Target, a MarR-family DNA-binding transcriptional regulator from Alphaproteobacteria: MKTGLRRRQKGERATSMMDNALRDSPPPDATGFDPHDWPFFWMTQAVGRYLQRLETALKRVELDVSRWRVLMCLKDGQATSVSEIAELAIVKLPTMTKIVQRMQADGLVTCEARASDGRVTEVSLTERGLAARQEAWTIANKLYVQAFRTIAADDKQRLNRLMESIFNNLSEW

Starting antibody Fv, with heavy (HC) and light (LC) chains each numbered sequentially: VH: QVQLKQSGPGLVQPSQSLSITCTVSGFSLADSSIHWVRQSPGKGLEWLGVIWPEGDTDYNTPFTSRLSINKDNSKSQVFFKMNSLQSNDTAIYYCARYSLRRGLPLKYWGQGTLVTVSA VL: DILLTQSPVILSVSPGERVSFSCRASQSVLILLHWYQQRTNGSPRLLIKYGKELNDGIPSRFSGSGSGTDFTLSINSVESEDIADYYCQQSLYIPLTFGAGTKLELK

No experiment stood behind these structures or binding outcomes; all were computed predictions.

## Mutant 1

The LC Leu32Ser variant was predicted to gain affinity and became the template. In CDR-L1, leucine had rested against the target's Ala131 and Glu135. Serine only grazed them, while LC Leu92 gained contact with Ala131. A small polar group probably suited the charged glutamate better and left its neighbor more room.

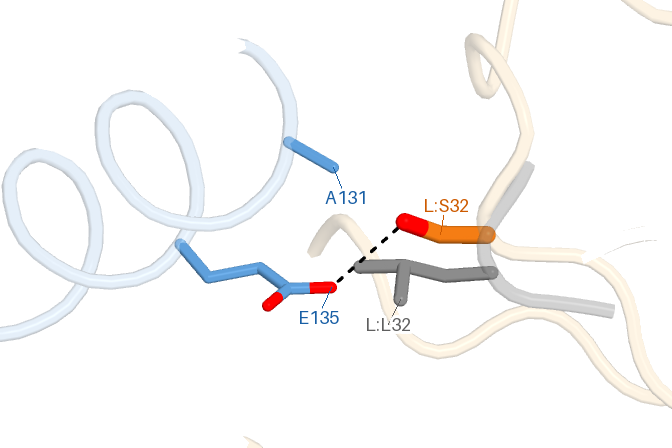
LC Leu32Ser beside Ala131 and Glu135, with the old side chain gray, the new one orange and target residues blue. Dashes in these pictures mark polar contacts in a single prediction; a bond that most other predictions lack is treated as absent in the text.

## Mutant 2

With LC Leu92Trp, predicted association was strongly disfavored relative to the template, and the edit was dropped. This CDR-L3 leucine had lain against the target's Ala131 and Gln134. The mutant could not be placed reliably, so its contacts were unknown, but the indole may have been too bulky beside that helix.

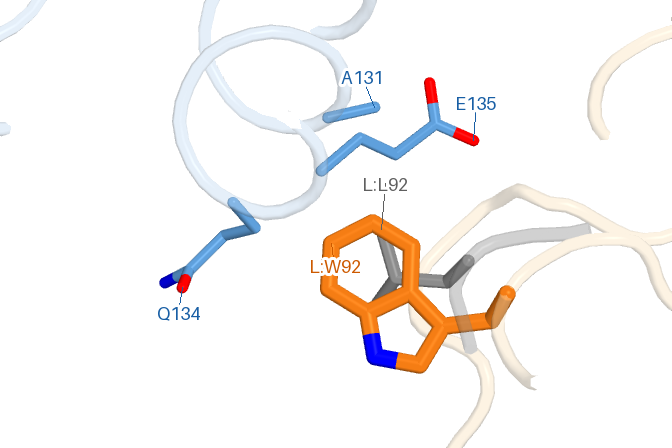
LC Leu92Trp with target Ala131, Gln134 and Glu135.

## Mutant 3

For HC Pro53Phe with HC Leu104Phe, predicted binding was up, and both edits entered the template. In CDR-H2, the phenylalanine kept proline's contacts with the target's Lys59 and Arg60 and extended to Thr56. Position 104, in CDR-H3, made no consistent contact before or after. Broader coverage at 53 was a plausible cause, but neither edit was tested alone.

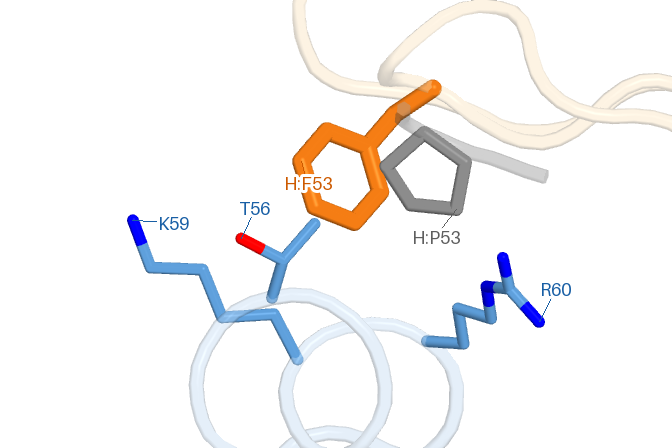
HC Pro53Phe with target Thr56, Lys59 and Arg60.

## Mutant 4

HC Asp58Leu produced much weaker predicted binding and was discarded. The CDR-H2 aspartate had formed salt bridges with the target's Arg60 and Lys142. No trustworthy pose emerged with leucine, which could not have paired with either positive charge. That probably accounted for the loss.

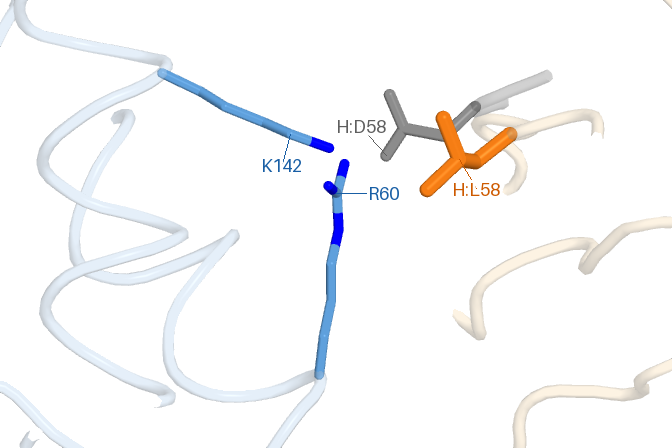
HC Asp58Leu with target Arg60 and Lys142.

## Mutant 5

The variant combining HC Phe53Leu and LC Tyr93Gly was expected to keep about the same affinity, so the template stayed. HC Leu53 retained the target's Lys59 and Arg60 but lost Thr56. In CDR-L3, glycine gave up tyrosine's contact with target Gln134 and merely brushed Thr138. LC Leu30 picked up Gln134, while LC Leu92 left Ala131. Neither ring appeared essential, although the edits could have offset each other.

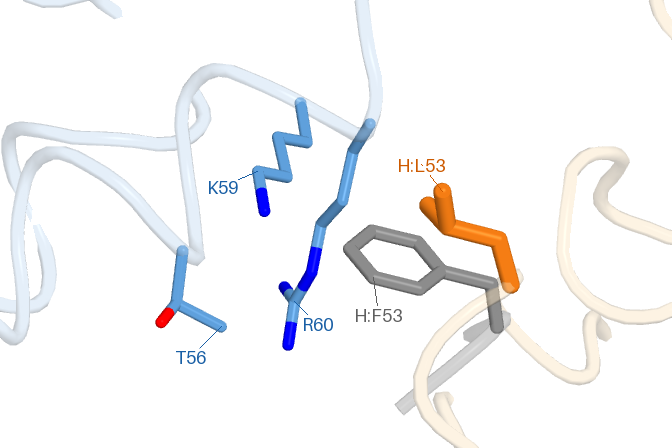
HC Phe53Leu with target Thr56, Lys59 and Arg60.

## Mutant 6

For the binder carrying HC Phe53Ile, modelled association was heavily disfavored, and phenylalanine was retained. Its ring had covered the target's Thr56, Lys59 and Arg60, whereas the mutant had no dependable placement. Since proline and leucine had both been accommodated here, isoleucine's branching next to the backbone was a likelier problem than the missing ring.

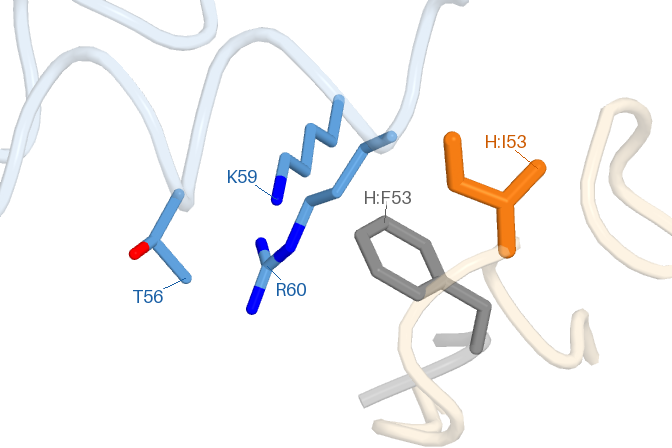
HC Phe53Ile with target Thr56, Lys59 and Arg60.

## Mutant 7

The prediction for LC Leu92Ser was that binding went up, and this became the template. Leucine's packing against the target's Ala131 and Gln134 gave way to a backbone hydrogen bond with Gln134. LC Leu30 reached Gln134, LC Ile31 reached Ala131, and HC Arg102 formed a salt bridge with target Asp106. Read alongside tryptophan, this suggested that less bulk let the light-chain loops settle against the helix.

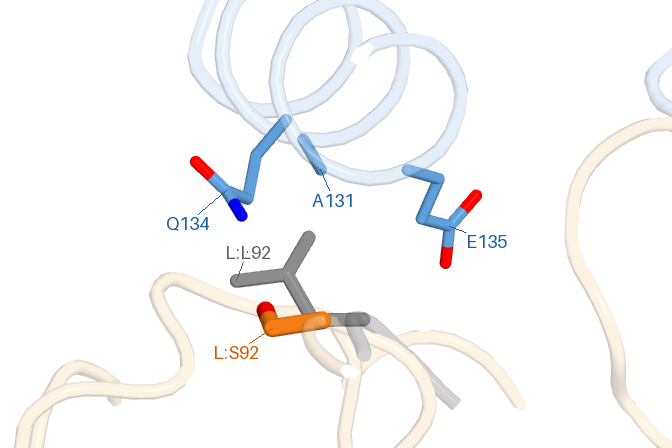
LC Leu92Ser with target Ala131, Gln134 and Glu135.

## Mutant 8

HC Phe104Trp left predicted binding essentially unaltered and was not adopted. By now the phenylalanine lay against the target's Val61, Glu135 and Ile139, and tryptophan did the same. The backbone hydrogen bond from LC Ile94 to target Thr138 disappeared without evident cost. This partly hydrophobic patch seemed to accept either ring.

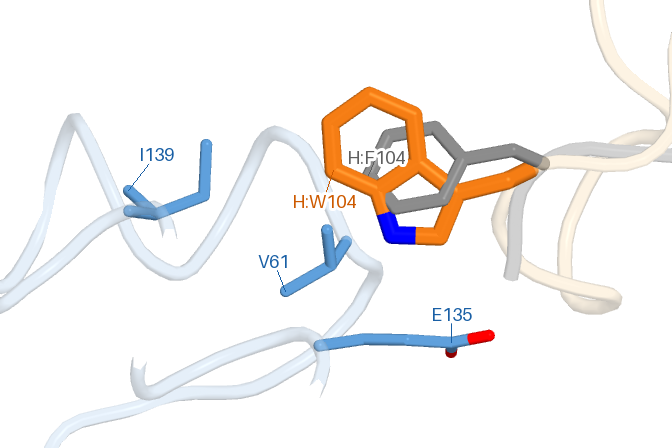
HC Phe104Trp with target Val61, Glu135 and Ile139.

## Mutant 9

The variant with HC Phe104Ile and LC Ser91Leu was predicted to lose much of its affinity and was set aside. Isoleucine lost the ring's contacts with the target's Val61, Glu135 and Ile139. In CDR-L3, leucine could not replace serine's hydrogen bond to Glu135, and LC Tyr50 stopped packing there too. The Thr138 backbone bond passed from LC Ile94 to LC Ser92, and HC Gly103 gained one to target Glu62. Stripping Glu135 of partners probably hurt, though the blame could not be divided between the edits.

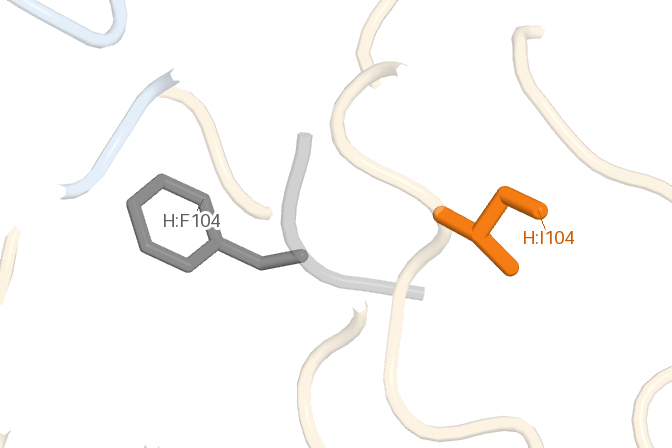
HC Phe104Ile, with the old binder laid onto the new pose and no target residue close enough to draw.

## Mutant 10

With LC Ile31Pro, computed association was far less favorable than for the template, which was kept. The CDR-L1 isoleucine had spanned the target's Glu127, Arg128 and Ala131, but proline missed Arg128. The bridge from HC Arg102 to target Asp106 broke, and LC Ser92 again took over Thr138 from LC Ile94. Proline may have both reduced coverage and reshaped the loop.

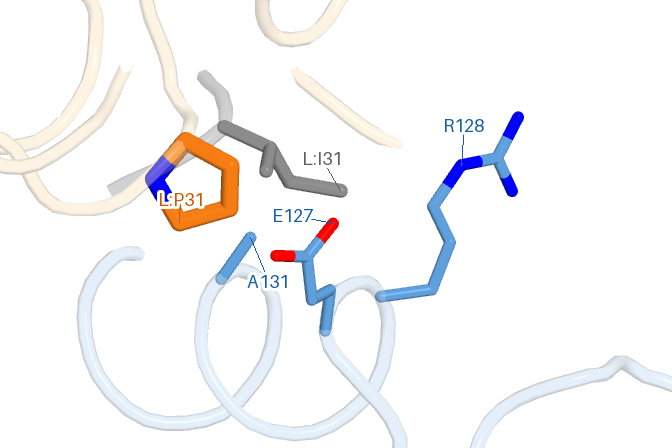
LC Ile31Pro with target Glu127, Arg128 and Ala131.

## Mutant 11

For HC Tyr98Gln, predicted binding was flat, and the template stood. This CDR-H3 tyrosine had only skimmed the target's Arg60 and Glu62. Glutamine hydrogen-bonded to the Arg60 backbone, while HC Arg102 lost target Asp106. The new bond brought no net benefit, and the ring appeared dispensable.

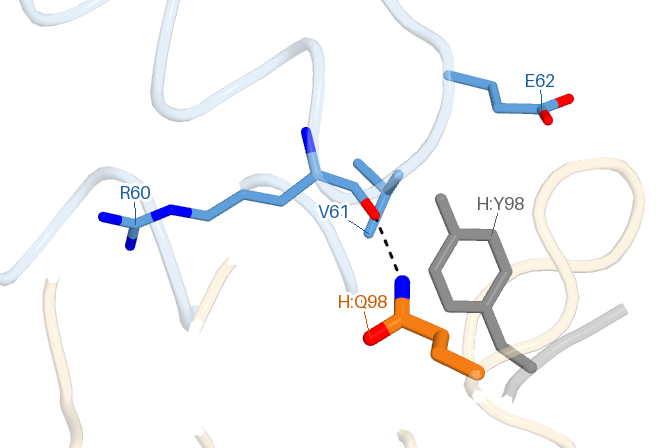
HC Tyr98Gln with target Arg60, Val61 and Glu62.

## Mutant 12

HC Arg102Thr produced no real change in predicted binding and was not carried forward. The CDR-H3 arginine's salt bridge to the target's Asp106 was replaced by glancing contact with Glu62 and Arg128. The bridge therefore seemed to contribute little.

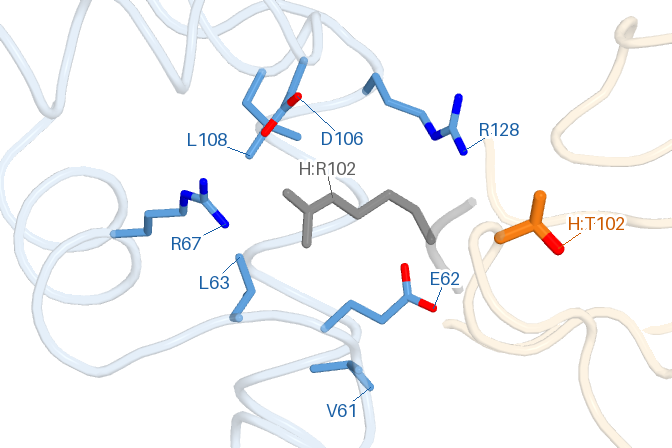
HC Arg102Thr with nearby target residues, including Glu62, Asp106 and Arg128.

## Mutant 13

The LC Ser92Gln variant was expected to lose affinity sharply, so serine stayed. Glutamine lay against the target's Gln134 without the backbone hydrogen bond. LC Tyr50 lost its bond to target Glu135, HC Phe104 lost Ile139 and HC Arg102 lost Asp106, although HC Leu100 gained a backbone bond to Glu62. Together with leucine and tryptophan, this implied that position 92 needed smallness more than polarity.

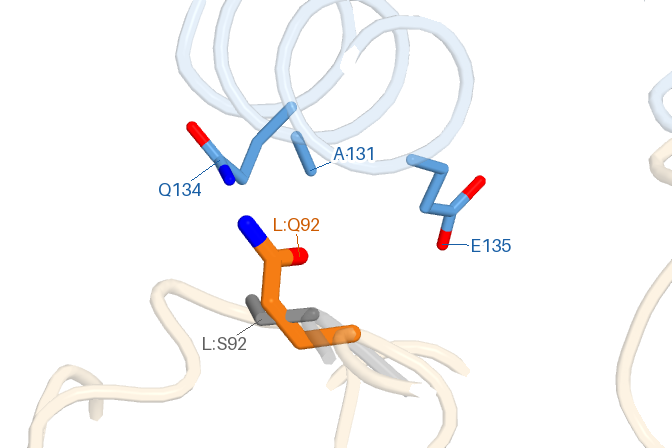
LC Ser92Gln with target Ala131, Gln134 and Glu135.

## Mutant 14

For the binder carrying HC Arg102Tyr, modelled association was on par with the template, which remained in place. Tyrosine abandoned the target's Asp106 and leaned against Arg128. With arginine, threonine and tyrosine faring alike, the position looked permissive in this background.

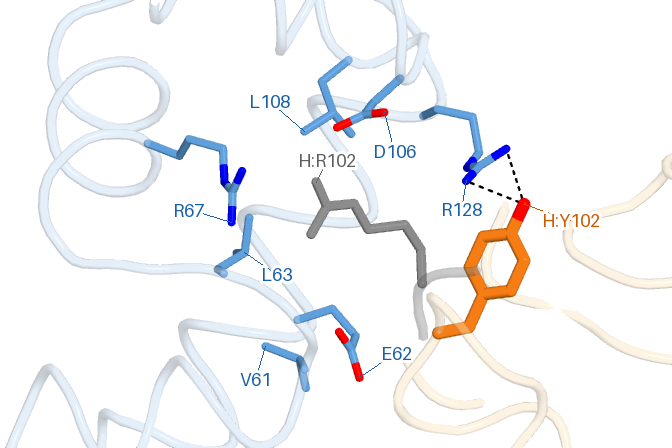
HC Arg102Tyr with nearby target residues, including Glu62, Asp106 and Arg128.

## Mutant 15

The call for LC Tyr50Arg was a steep fall in predicted binding, and it was rejected. The CDR-L2 tyrosine had both lain against and hydrogen-bonded to the target's Glu135. Arginine instead sat near the like-charged target Arg128. HC Arg102 lost Asp106, HC Leu100 met Glu62, and the Thr138 bond shifted from LC Ile94 to LC Ser92. Repulsion and the lost Glu135 interactions were the likely costs.

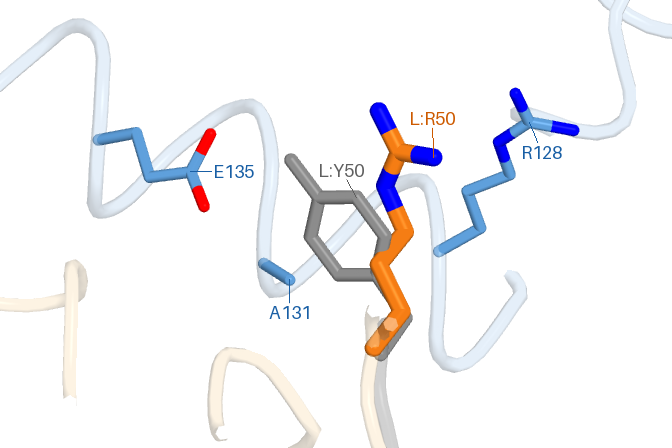
LC Tyr50Arg with target Arg128, Ala131 and Glu135.

## Mutant 16

HC Tyr98Pro produced tighter predicted binding and became the template. Tyrosine's faint contact with the target's Arg60 and Glu62 vanished, and proline made no lasting contact of its own. However, HC Leu100 settled against Glu62, and HC Arg102 left Asp106 to hydrogen-bond with the target's Lys59 backbone, despite the nearby positive charge. Proline probably acted indirectly, by shaping CDR-H3.

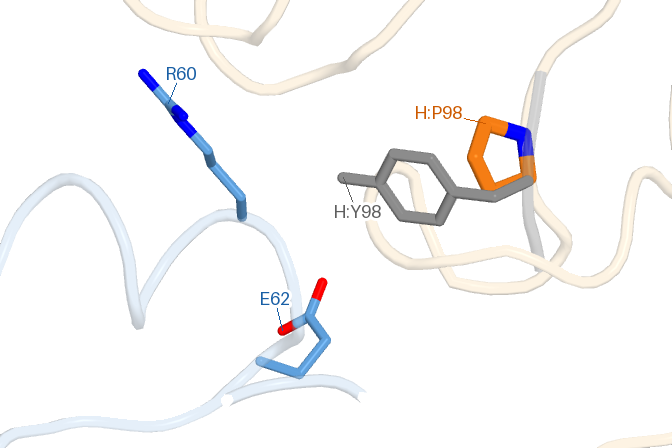
HC Tyr98Pro with target Arg60 and Glu62.

## Mutant 17

The LC His34Gln variant was predicted to keep roughly the template's affinity and was not taken up. Neither side chain at this CDR-L1 position engaged the target consistently, which fitted the lack of effect.

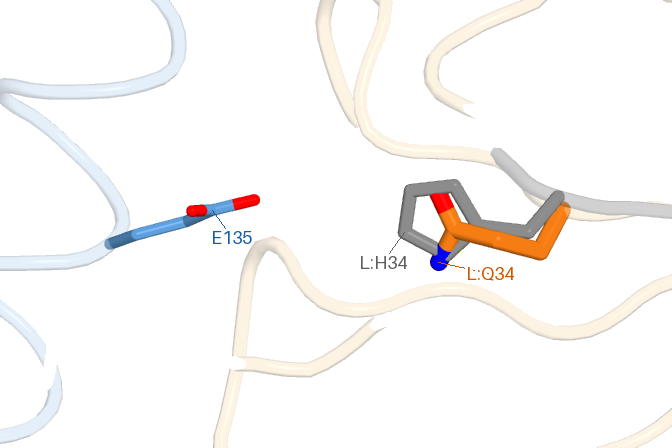
LC His34Gln with target Glu135.

## The resulting design

Mutant 16 was the best overall, carrying HC Pro53Phe, Tyr98Pro and Leu104Phe with LC Leu32Ser and Leu92Ser. Its predicted binding was far stronger than that of the starting design, and its interface was modelled with confidence.

Final sequences: VH: QVQLKQSGPGLVQPSQSLSITCTVSGFSLADSSIHWVRQSPGKGLEWLGVIWFEGDTDYNTPFTSRLSINKDNSKSQVFFKMNSLQSNDTAIYYCARPSLRRGFPLKYWGQGTLVTVSA VL: DILLTQSPVILSVSPGERVSFSCRASQSVLISLHWYQQRTNGSPRLLIKYGKELNDGIPSRFSGSGSGTDFTLSINSVESEDIADYYCQQSSYIPLTFGAGTKLELK

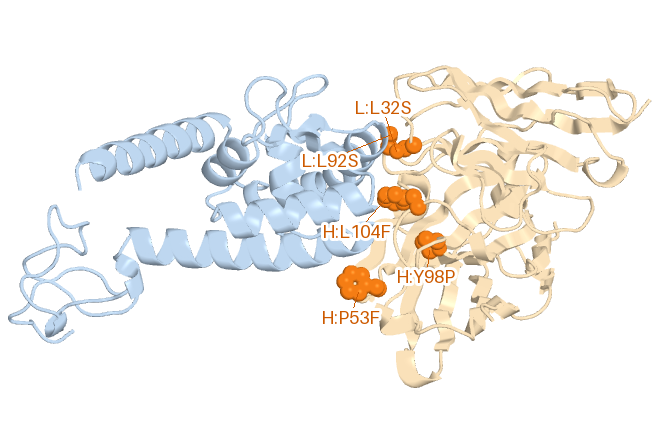
The whole final complex, with the target pale blue, the binder pale orange and side chains differing from the start as orange spheres.

## What the predictions favored

Around the target's Arg60 and Lys142, the predictions favored acidic partners. HC Glu54 and Asp56 paired with Arg60, and HC Asp58, the one tested, paired with Lys142 in the final model. HC Trp52 and Phe53 supplied aromatic packing against Arg60. In CDR-H3, proline was preferred at HC 98, with HC Leu100 and Arg102 meeting target Glu62. Either aromatic ring served at HC 104, against target Val61 and Glu135.

Along the target helix from Glu127 to Thr138, the predictions favored small residues at LC 32 and 92, and hydroxyl groups around Glu135, which accepted hydrogen bonds from LC Ser32, Tyr50 and Ser91. LC Ile31 covered target Glu127, Arg128 and Ala131, while LC Glu53 complemented the charge of Arg128.

The changes to avoid were bulk at LC 92, positive charge at LC 50, proline at LC 31, isoleucine at HC 53, a hydrophobic replacement for HC Asp58, and the joint loss of the HC 104 ring and the LC 91 hydroxyl.